Scientist: The target is a lactococcin 972 family bacteriocin from Lactobacillus, and the binder is an 84-residue minibinder.

Target sequence: MIEEQWTATHSSPLFSAFYLSSGKHVRHPAEGGKWTYGFWNAKVHSEYKVNKKHGSTVVYIDIKGKKHKQRSIDTAAGKTSIAEVWAINLPKTVDRYYYRVVK

Starting binder: MSYEEKRRFLRELLEKGKLSALYEIAYYVVDASEETKKLFDDFYMLIVSRAKAEGIKDVNVPLSEREREALKRLIEKLEEELAQ

The two are predicted to dock like this:
Amino acid sequence: MIEEQWTATHSSPLFSAFYLSSGKHVRHPAEGGKWTYGFWNAKVHSEYKVNKKHGSTVVYIDIKGKKHKQRSIDTAAGKTSIAEVWAINLPKTVDRYYYRVVK
Amino acid sequence: MSYEEKRRFLRELLEKGKLSALYEIAYYVVDASEETKKLFDDFYMLIVSRAKAEGIKDVNVPLSEREREALKRLIEKLEEELAQ
């Protein structure tokens, strides 16, 4: 199982458009498929579609340092796996986004 | 911290009426109900939208009337939940 990490931390006393939305980031992992992730609609998201059994995971570390995690079920080839957790991006919060291919 | 101390703190945020309330109230919202988080999202959206439109860079500026009303609704809901 391979999971890729991407972390966004908002460490500024000034307002930023990223507090509202980071937008959808699209990647095409070496394992294949299309991985879409980011912060939008007040949630951190990880969405993955590939012609292999797969999954996705998100972790949000809130302003108190508490970890909020959702791991998708193992998802059939060709379908989209979805993981999402409510979040607000403030200084010192952390968003982590993962995908996996299941044997 | 007692319920009355938390309630006083929340009401002081409303009295101060500054954008900094966004950061200060977040400590109470992260453990709150889904309904309360939606009220926070409303408050958040108003602030970010106005800050972007007006080029606001400092959290020491006053809340708009709409933002203050959104903050008031959020505080009222938090007080209910803190009373358990």
């Amino acid at each position: 199982m391979i999971e890729e990490q991407w972390t966004a931390t908002h460490s500024s006393p000034l307002f930023s458009a990223f507090y509202l939305s980071s937008g959808k980031h699209v990647r095409h992992p070496a394992e294949g498929g299309k991985w879409t992730y980011g912060f939008w609609n007040a949630k951190v998201h990880s969405e993955y579609k590939v012609n292999k059994k797969h999954g996705s995971t998100v972790v949000y570390i809130d302003i108190k340092g508490k970890k909020h995690k959702q791991r998708s079920i193992d998802t059939a080839a060709g379908k989209t796996s979805i993981a999402e957790v409510w979040a607000i991006n403030l200084p010192k919060t952390v968003d982590r986004y993962y995908y996996r291919v299941v044997k | 911290m007692s319920y009355e101390e938390k309630r006083r703190f929340l009401r002081e945020l409303l009295e101060k009426g500054k954008l900094s309330a966004l950061y200060e109230i977040a400590y109470y919202v992260v453990d709150a109900s889904e309904e309360t988080k939606k009220l926070f999202d409303d408050f958040y959206m108003l602030i970010v939208s106005r800050a972007k439109a007006e080029g606001i860079k400092d959290v020491n500026v006053p809340l708009s009337e709409r933002e203050r009303e959104a903050l008031k609704r959020l505080i009222e809901k938090l007080e209910e939940e803190l009373a358990q």

What is the site like?

Colleague: It includes the target's helical aromatics F15, F18 and Y19, strand residues F39, K66 and W86, and loop residues such as A42, I63, K64 and I88 to P91. All structures and outcomes here come from computation, with nothing measured.

Scientist: Are A26->L, Y44->R and V59->T together likely to make the binder stickier?

Colleague: No, likely less sticky. They enlarge a side chain in the binder's helix 2, put a charge in helix 3 and make a loop residue more polar. Neither design docks convincingly, so contacts cannot explain the result.

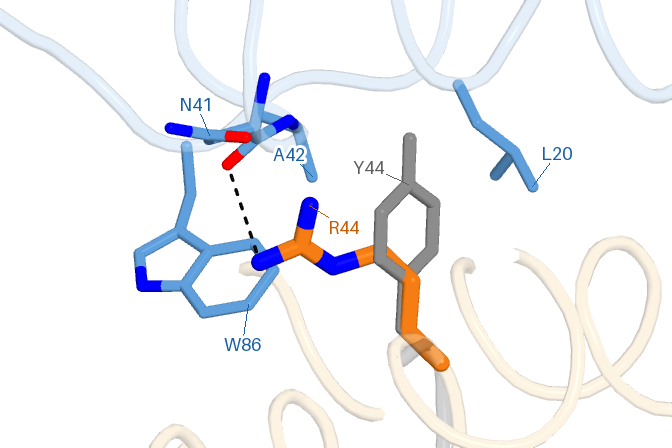
Binder edit Y44->R in an overlay, with the old side chain gray, the new one orange, and target L20, N41, A42 and W86 blue. Only one of the repeated predictions is pictured each time, with dashes for its possible hydrogen bonds; the text follows the consensus of the predictions, so the two can differ.

Scientist: How does Y27->L alone alter the interaction?

Colleague: It is predicted to diminish it. A smaller, branched side chain replaces an aromatic ring in helix 2, but there is still no reliable placement to interpret.

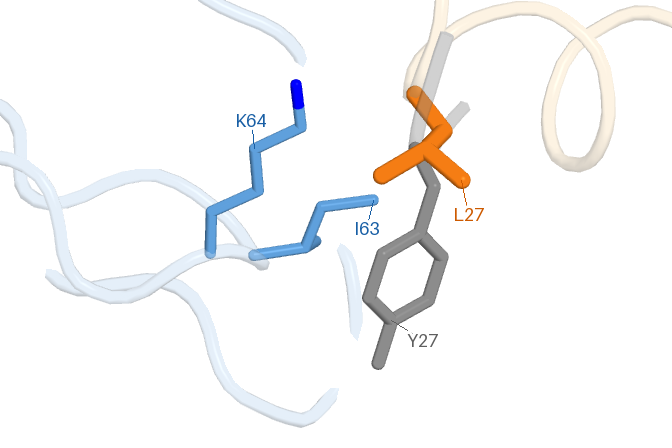
Binder edit Y27->L beside target I63 and K64.

Scientist: Would Y23->L, F40->I and I56->V make a stronger or a weaker candidate?

Colleague: Weaker, by the predictions. Helices 2 and 3 each lose a ring, and loop position 56 shrinks. With the docking uncertain before and after, the cause is unclear. The starting design remains the incumbent.

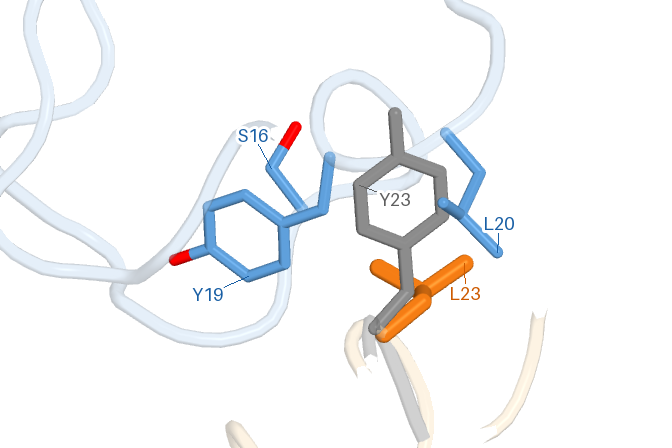
Binder edit Y23->L, overlaid near target S16, Y19 and L20.

Scientist: Is F40->M likely to make the binder stickier?

Colleague: Yes, likely stickier, and this variant becomes the incumbent. The complex now has a credible arrangement, with binder M40 in helix 3 resting against target I88. Methionine is hydrophobic but flexible, so it may fit that branched side chain better than a rigid ring does.

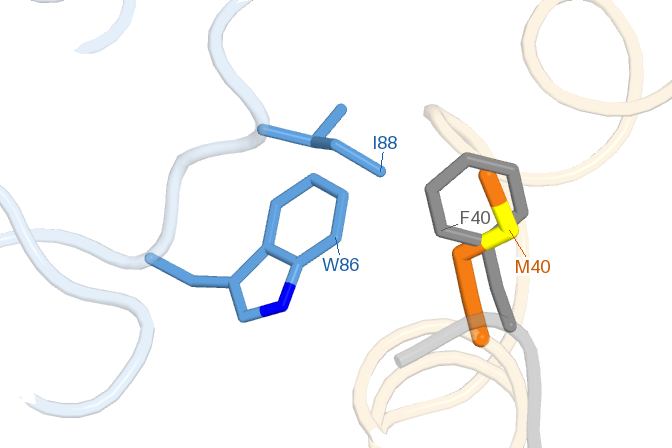
Binder edit F40->M beside target W86 and I88.

Scientist: What do Y23->I, A32->M and M45->F do to the interaction?

Colleague: The modelled interaction is greatly diminished, and the docking becomes uncertain. In the incumbent, binder Y23 lies against target L90, while A32 in a loop and M45 in helix 3 have no lasting contacts. That makes the lost tyrosine a suspect, though it is not isolated.

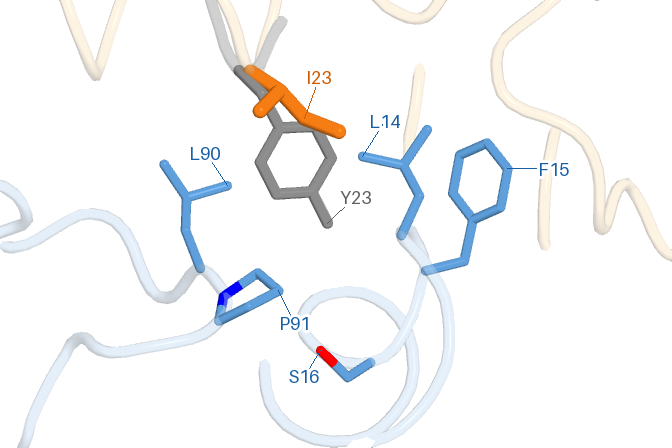
Binder edit Y23->I, overlaid near target L14, F15, L90 and P91.

Scientist: Would the variant with Y44->V and I56->Y be stronger or weaker?

Colleague: Much weaker in the predictions, with no dependable placement. Binder Y44 meets target I88 and hydrogen-bonds to the backbone of target N89, and binder I56 touches target F15. Valine lacks tyrosine's reach and hydroxyl, while a ring at 56 might crowd its neighbor. Either could be responsible.

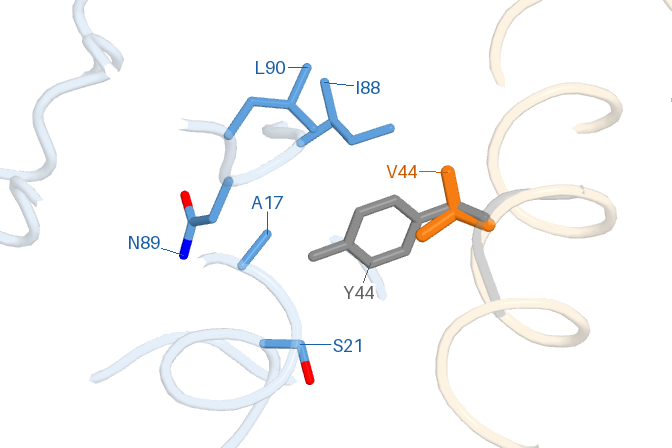
Binder edit Y44->V, overlaid near target I88, N89 and L90.

Scientist: Are Y23->F, Y27->W and V30->D likely to add stickiness?

Colleague: No, the binder is likely far less sticky, and its position is unresolved. Binder Y23, against target L90, loses its hydroxyl. Binder Y27, which touches target K64 and makes a backbone hydrogen bond to it, grows bulkier. Binder loop residue V30 contacts target D62 and K64, so an aspartate there might be repelled by D62.

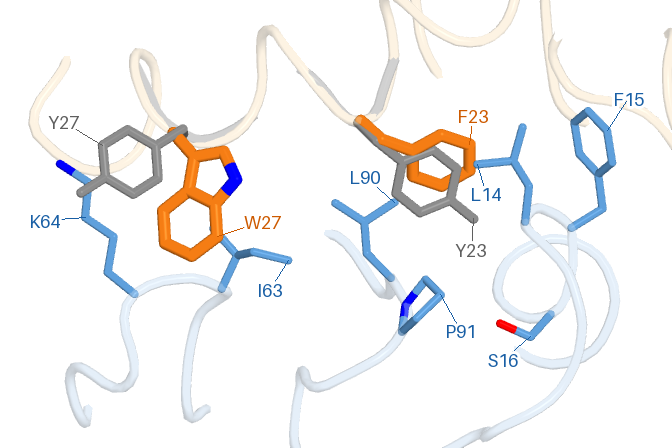
Binder edits Y23->F and Y27->W, overlaid near target L14, I63, K64, L90 and P91.

Scientist: How does V30->S by itself alter the interaction?

Colleague: The computed interaction is sharply diminished, leaving no trustworthy docking. This incumbent may depend on valine's packing against target D62 and K64, which a small polar serine would struggle to supply.

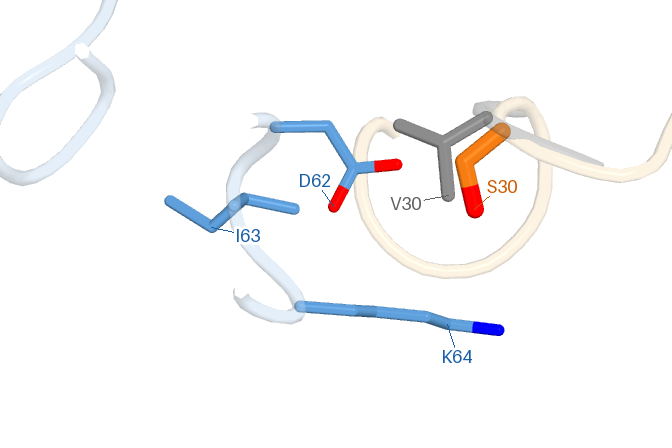
Binder edit V30->S, overlaid near target D62, I63 and K64.

Scientist: Would K37->S give a stronger or a weaker candidate?

Colleague: A much weaker one is predicted. Binder K37, in helix 3, lies against target W86, and with serine the binder has no settled position. Lysine's long carbon chain can cover an indole ring, so the loss may concern reach as much as charge.

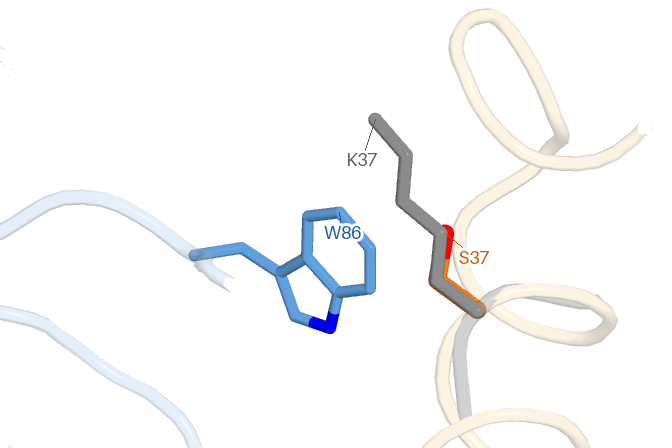
Binder edit K37->S, overlaid near target W86.

Scientist: Are A32->M and D41->A likely to make the binder stickier?

Colleague: Yes, likely stickier, and both are carried forward. Binder D41, in helix 3, touches target A42 and hydrogen-bonds to target W86. Alanine only grazes them, but binder K37 gains a backbone hydrogen bond to that tryptophan. Removing a charge beside nonpolar groups may outweigh the lost bond. Binder M32 has no persistent contact, though it may still contribute.

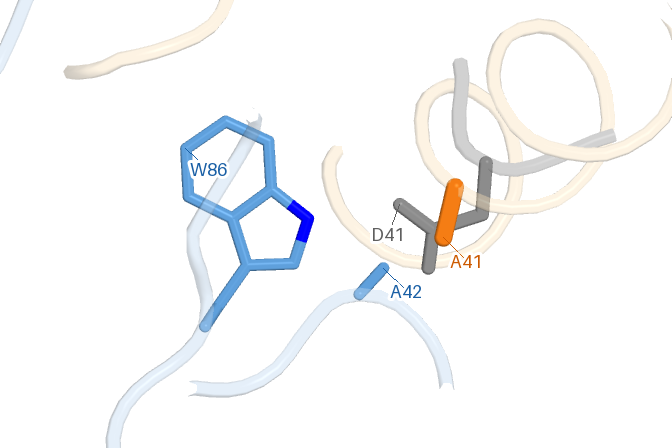
Binder edit D41->A beside target A42 and W86.

Scientist: How do V30->S, K37->A and R68->K change the interaction?

Colleague: It is predicted to be diminished. Binder V30 packs against target D62, K64 and W86, whereas serine only brushes the surface. Binder A37 still touches target W86 but loses the backbone bond, and position 68, in helix 4, has no stable contact either way. Binder E34 and A41 gain contacts with target W86, but binder V29 and M40 lose theirs, and binder D31 loses its salt bridge to target K64.

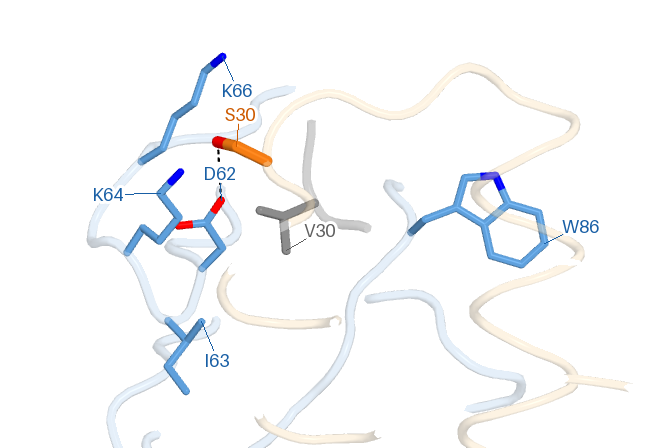
Binder edit V30->S beside target D62, K64, K66 and W86.

Scientist: Would M40->W, V48->L and A51->W, all in helix 3, be stronger or weaker?

Colleague: Weaker, as modelled. Binder W40 keeps target I88 but loses W86, binder L48 gives up a faint contact with target F18, and binder W51 reaches target F15. The binder shifts, gaining some contacts but losing those of its Y23 with target P91 and its V29 with target W86, along with the K37 backbone bond. The added bulk may prevent the earlier fit.

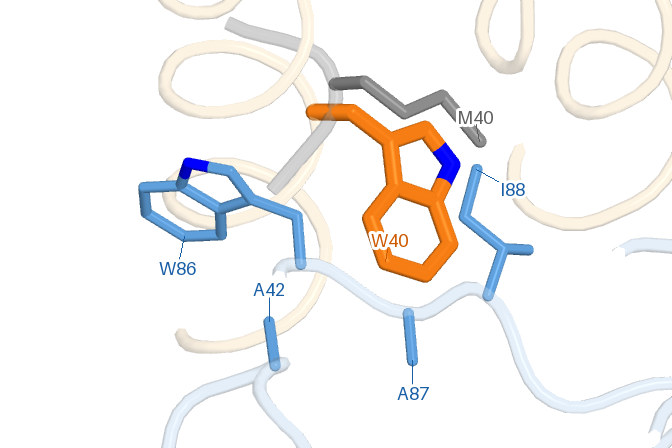
Binder edit M40->W beside target A42, W86, A87 and I88.

Scientist: Are K37->A and M40->F likely to make it stickier?

Colleague: No, likely far less sticky, without a convincing bound arrangement. Both original side chains rest on target W86, and binder M40 also meets target I88. Shortening one while stiffening the other plausibly spoils that patch, though their shares cannot be separated.

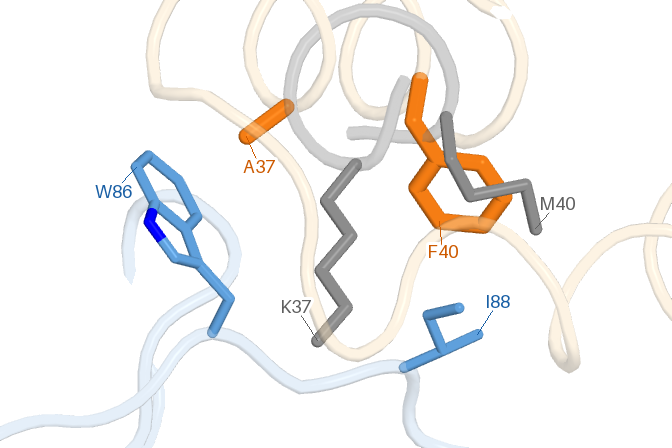
Binder edits M40->F and K37->A beside target W86 and I88.

Scientist: What does L19->F do to the interaction?

Colleague: It leaves the predicted interaction about the same, so the incumbent stays. Binder L19, in helix 2, touches target F15, while phenylalanine makes no steady contact. That contact appears dispensable.

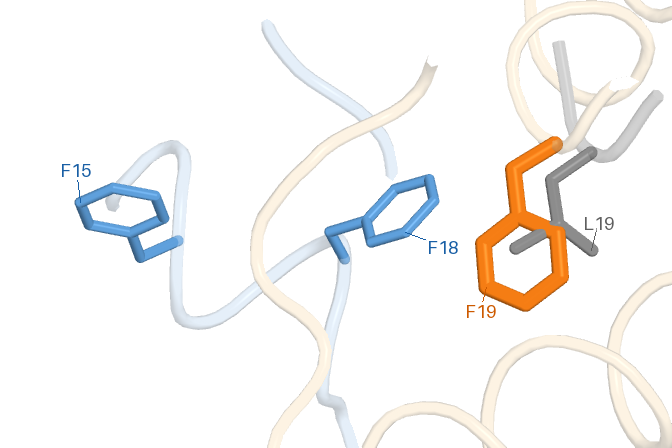
Binder edit L19->F beside target F15 and F18.

Scientist: Would Y27->L, V30->S and M45->F together be stronger or weaker?

Colleague: Much stronger in the predictions, making this the incumbent. Binder M45 only grazes target A42, whereas F45 packs against both A42 and F39, a nonpolar patch suited to a ring. Binder L27 keeps target I63 and the backbone bond to target K64 but stops packing on that lysine, which binder S30 merely brushes.

Elsewhere, binder V29 trades contact with target W86 for a backbone bond to target K64, binder M32 reaches W86, and binder Y44 adds packing on target N89. The salt bridge from binder D31 to target K64 is lost. Each edit also appears in an earlier losing variant, so context evidently matters, and none earns the credit alone.

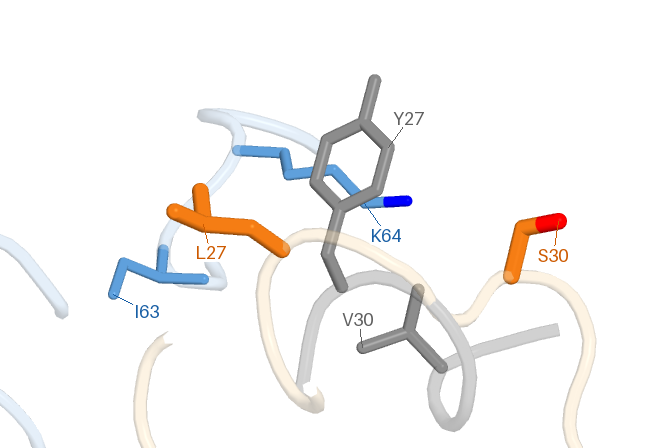
Binder edits V30->S and Y27->L, overlaid near target I63 and K64.

Scientist: Is D31->E likely to make the binder stickier?

Colleague: No, likely about unchanged, and aspartate stays. In the binder's loop, D31 now forms a salt bridge with target K66. The longer glutamate holds no regular contact, and binder Y23 loses target L14. The contacts do not explain why these losses cost so little.

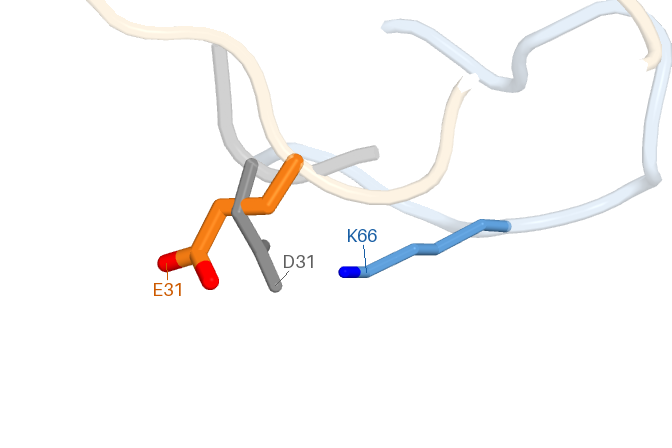
Binder edit D31->E beside target K66.

Scientist: How do L27->Y and M32->Q alter the interaction?

Colleague: It is expected to be diminished. Tyrosine restores packing on target K64, but binder positions 27 and 29 lose their backbone bonds to it. Polar glutamine gives up methionine's contact with target W86, and binder A51 loses a backbone bond to target Y19. Binder V29 regains target W86 and binder S30 bonds to target D62, apparently without making up the difference.

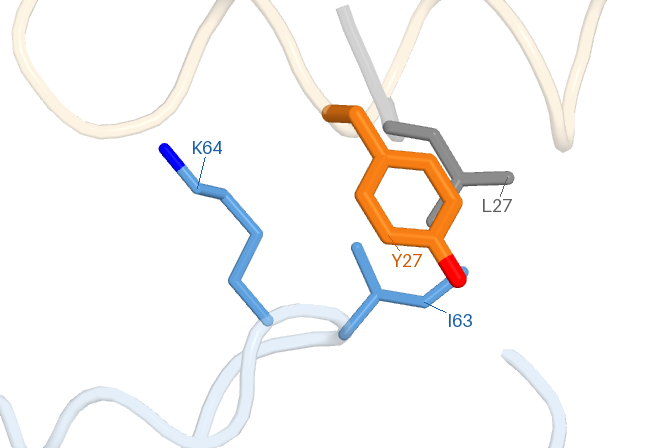
Binder edit L27->Y beside target I63 and K64.

Scientist: Would Y23->F, L27->I and V29->I make a stronger or a weaker candidate?

Colleague: Far weaker, as computed, with no reliable docking. Binder Y23 sits among target L14, F18, L90 and P91, and phenylalanine keeps its ring but drops the hydroxyl. Isoleucine moves the branch nearer the backbone at 27 and adds bulk at 29, perhaps disturbing both backbone bonds to target K64. No single cause is isolated.

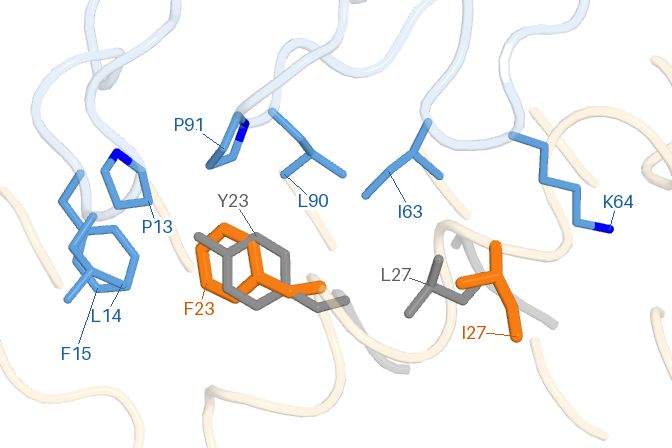
Binder edits Y23->F and L27->I beside target L14, I63, K64, L90 and P91.

Scientist: Which design comes out best overall?

Colleague: The one carrying Y27->L, V30->S, A32->M, F40->M, D41->A and M45->F. It is predicted to bind far better than the start, with a confidently modelled interface.

Final binder: MSYEEKRRFLRELLEKGKLSALYEIALYVSDMSEETKKLMADFYFLIVSRAKAEGIKDVNVPLSEREREALKRLIEKLEEELAQ

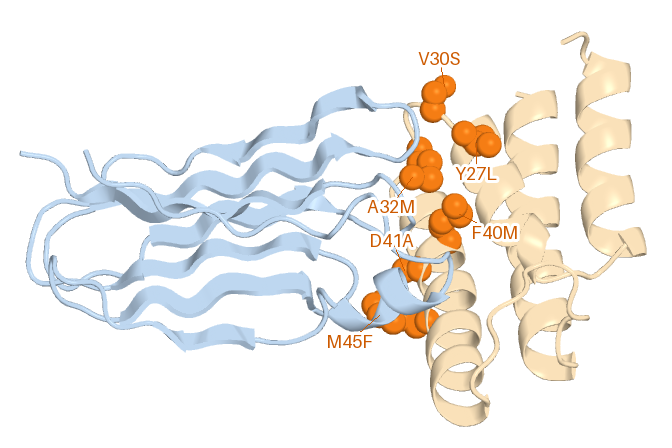
The whole final complex, with the target pale blue, the binder pale orange and side chains that differ from the start as orange spheres.

Scientist: What does this target want from a binder?

Colleague: The predictions favor flexible side chains with long nonpolar stretches around target W86 and I88, supplied by binder M32, K37 and M40, with a small alanine at 41. Single edits support methionine over phenylalanine at 40 and lysine over serine at 37.

They also favor aromatics at three binder positions, though the evidence comes from combined edits: Y23 against target L14, F18, L90 and P91, Y44 along target I88 to L90 with a hydrogen bond to the N89 backbone, and F45 against target F39 and A42. Binder L27 and V29 hold target K64 through backbone bonds, while binder I47, V48, I56 and V59 add hydrophobic cover over target F15 and F18. Binder positions 19 and 31 tolerate the substitutions tried.

The predictions discourage shortening binder K37, putting a ring at 40, and the combinations that replace Y23 or Y44. Binder L27 and S30 are favored only together, alongside F45 in the later design, so neither should be treated as an improvement on its own.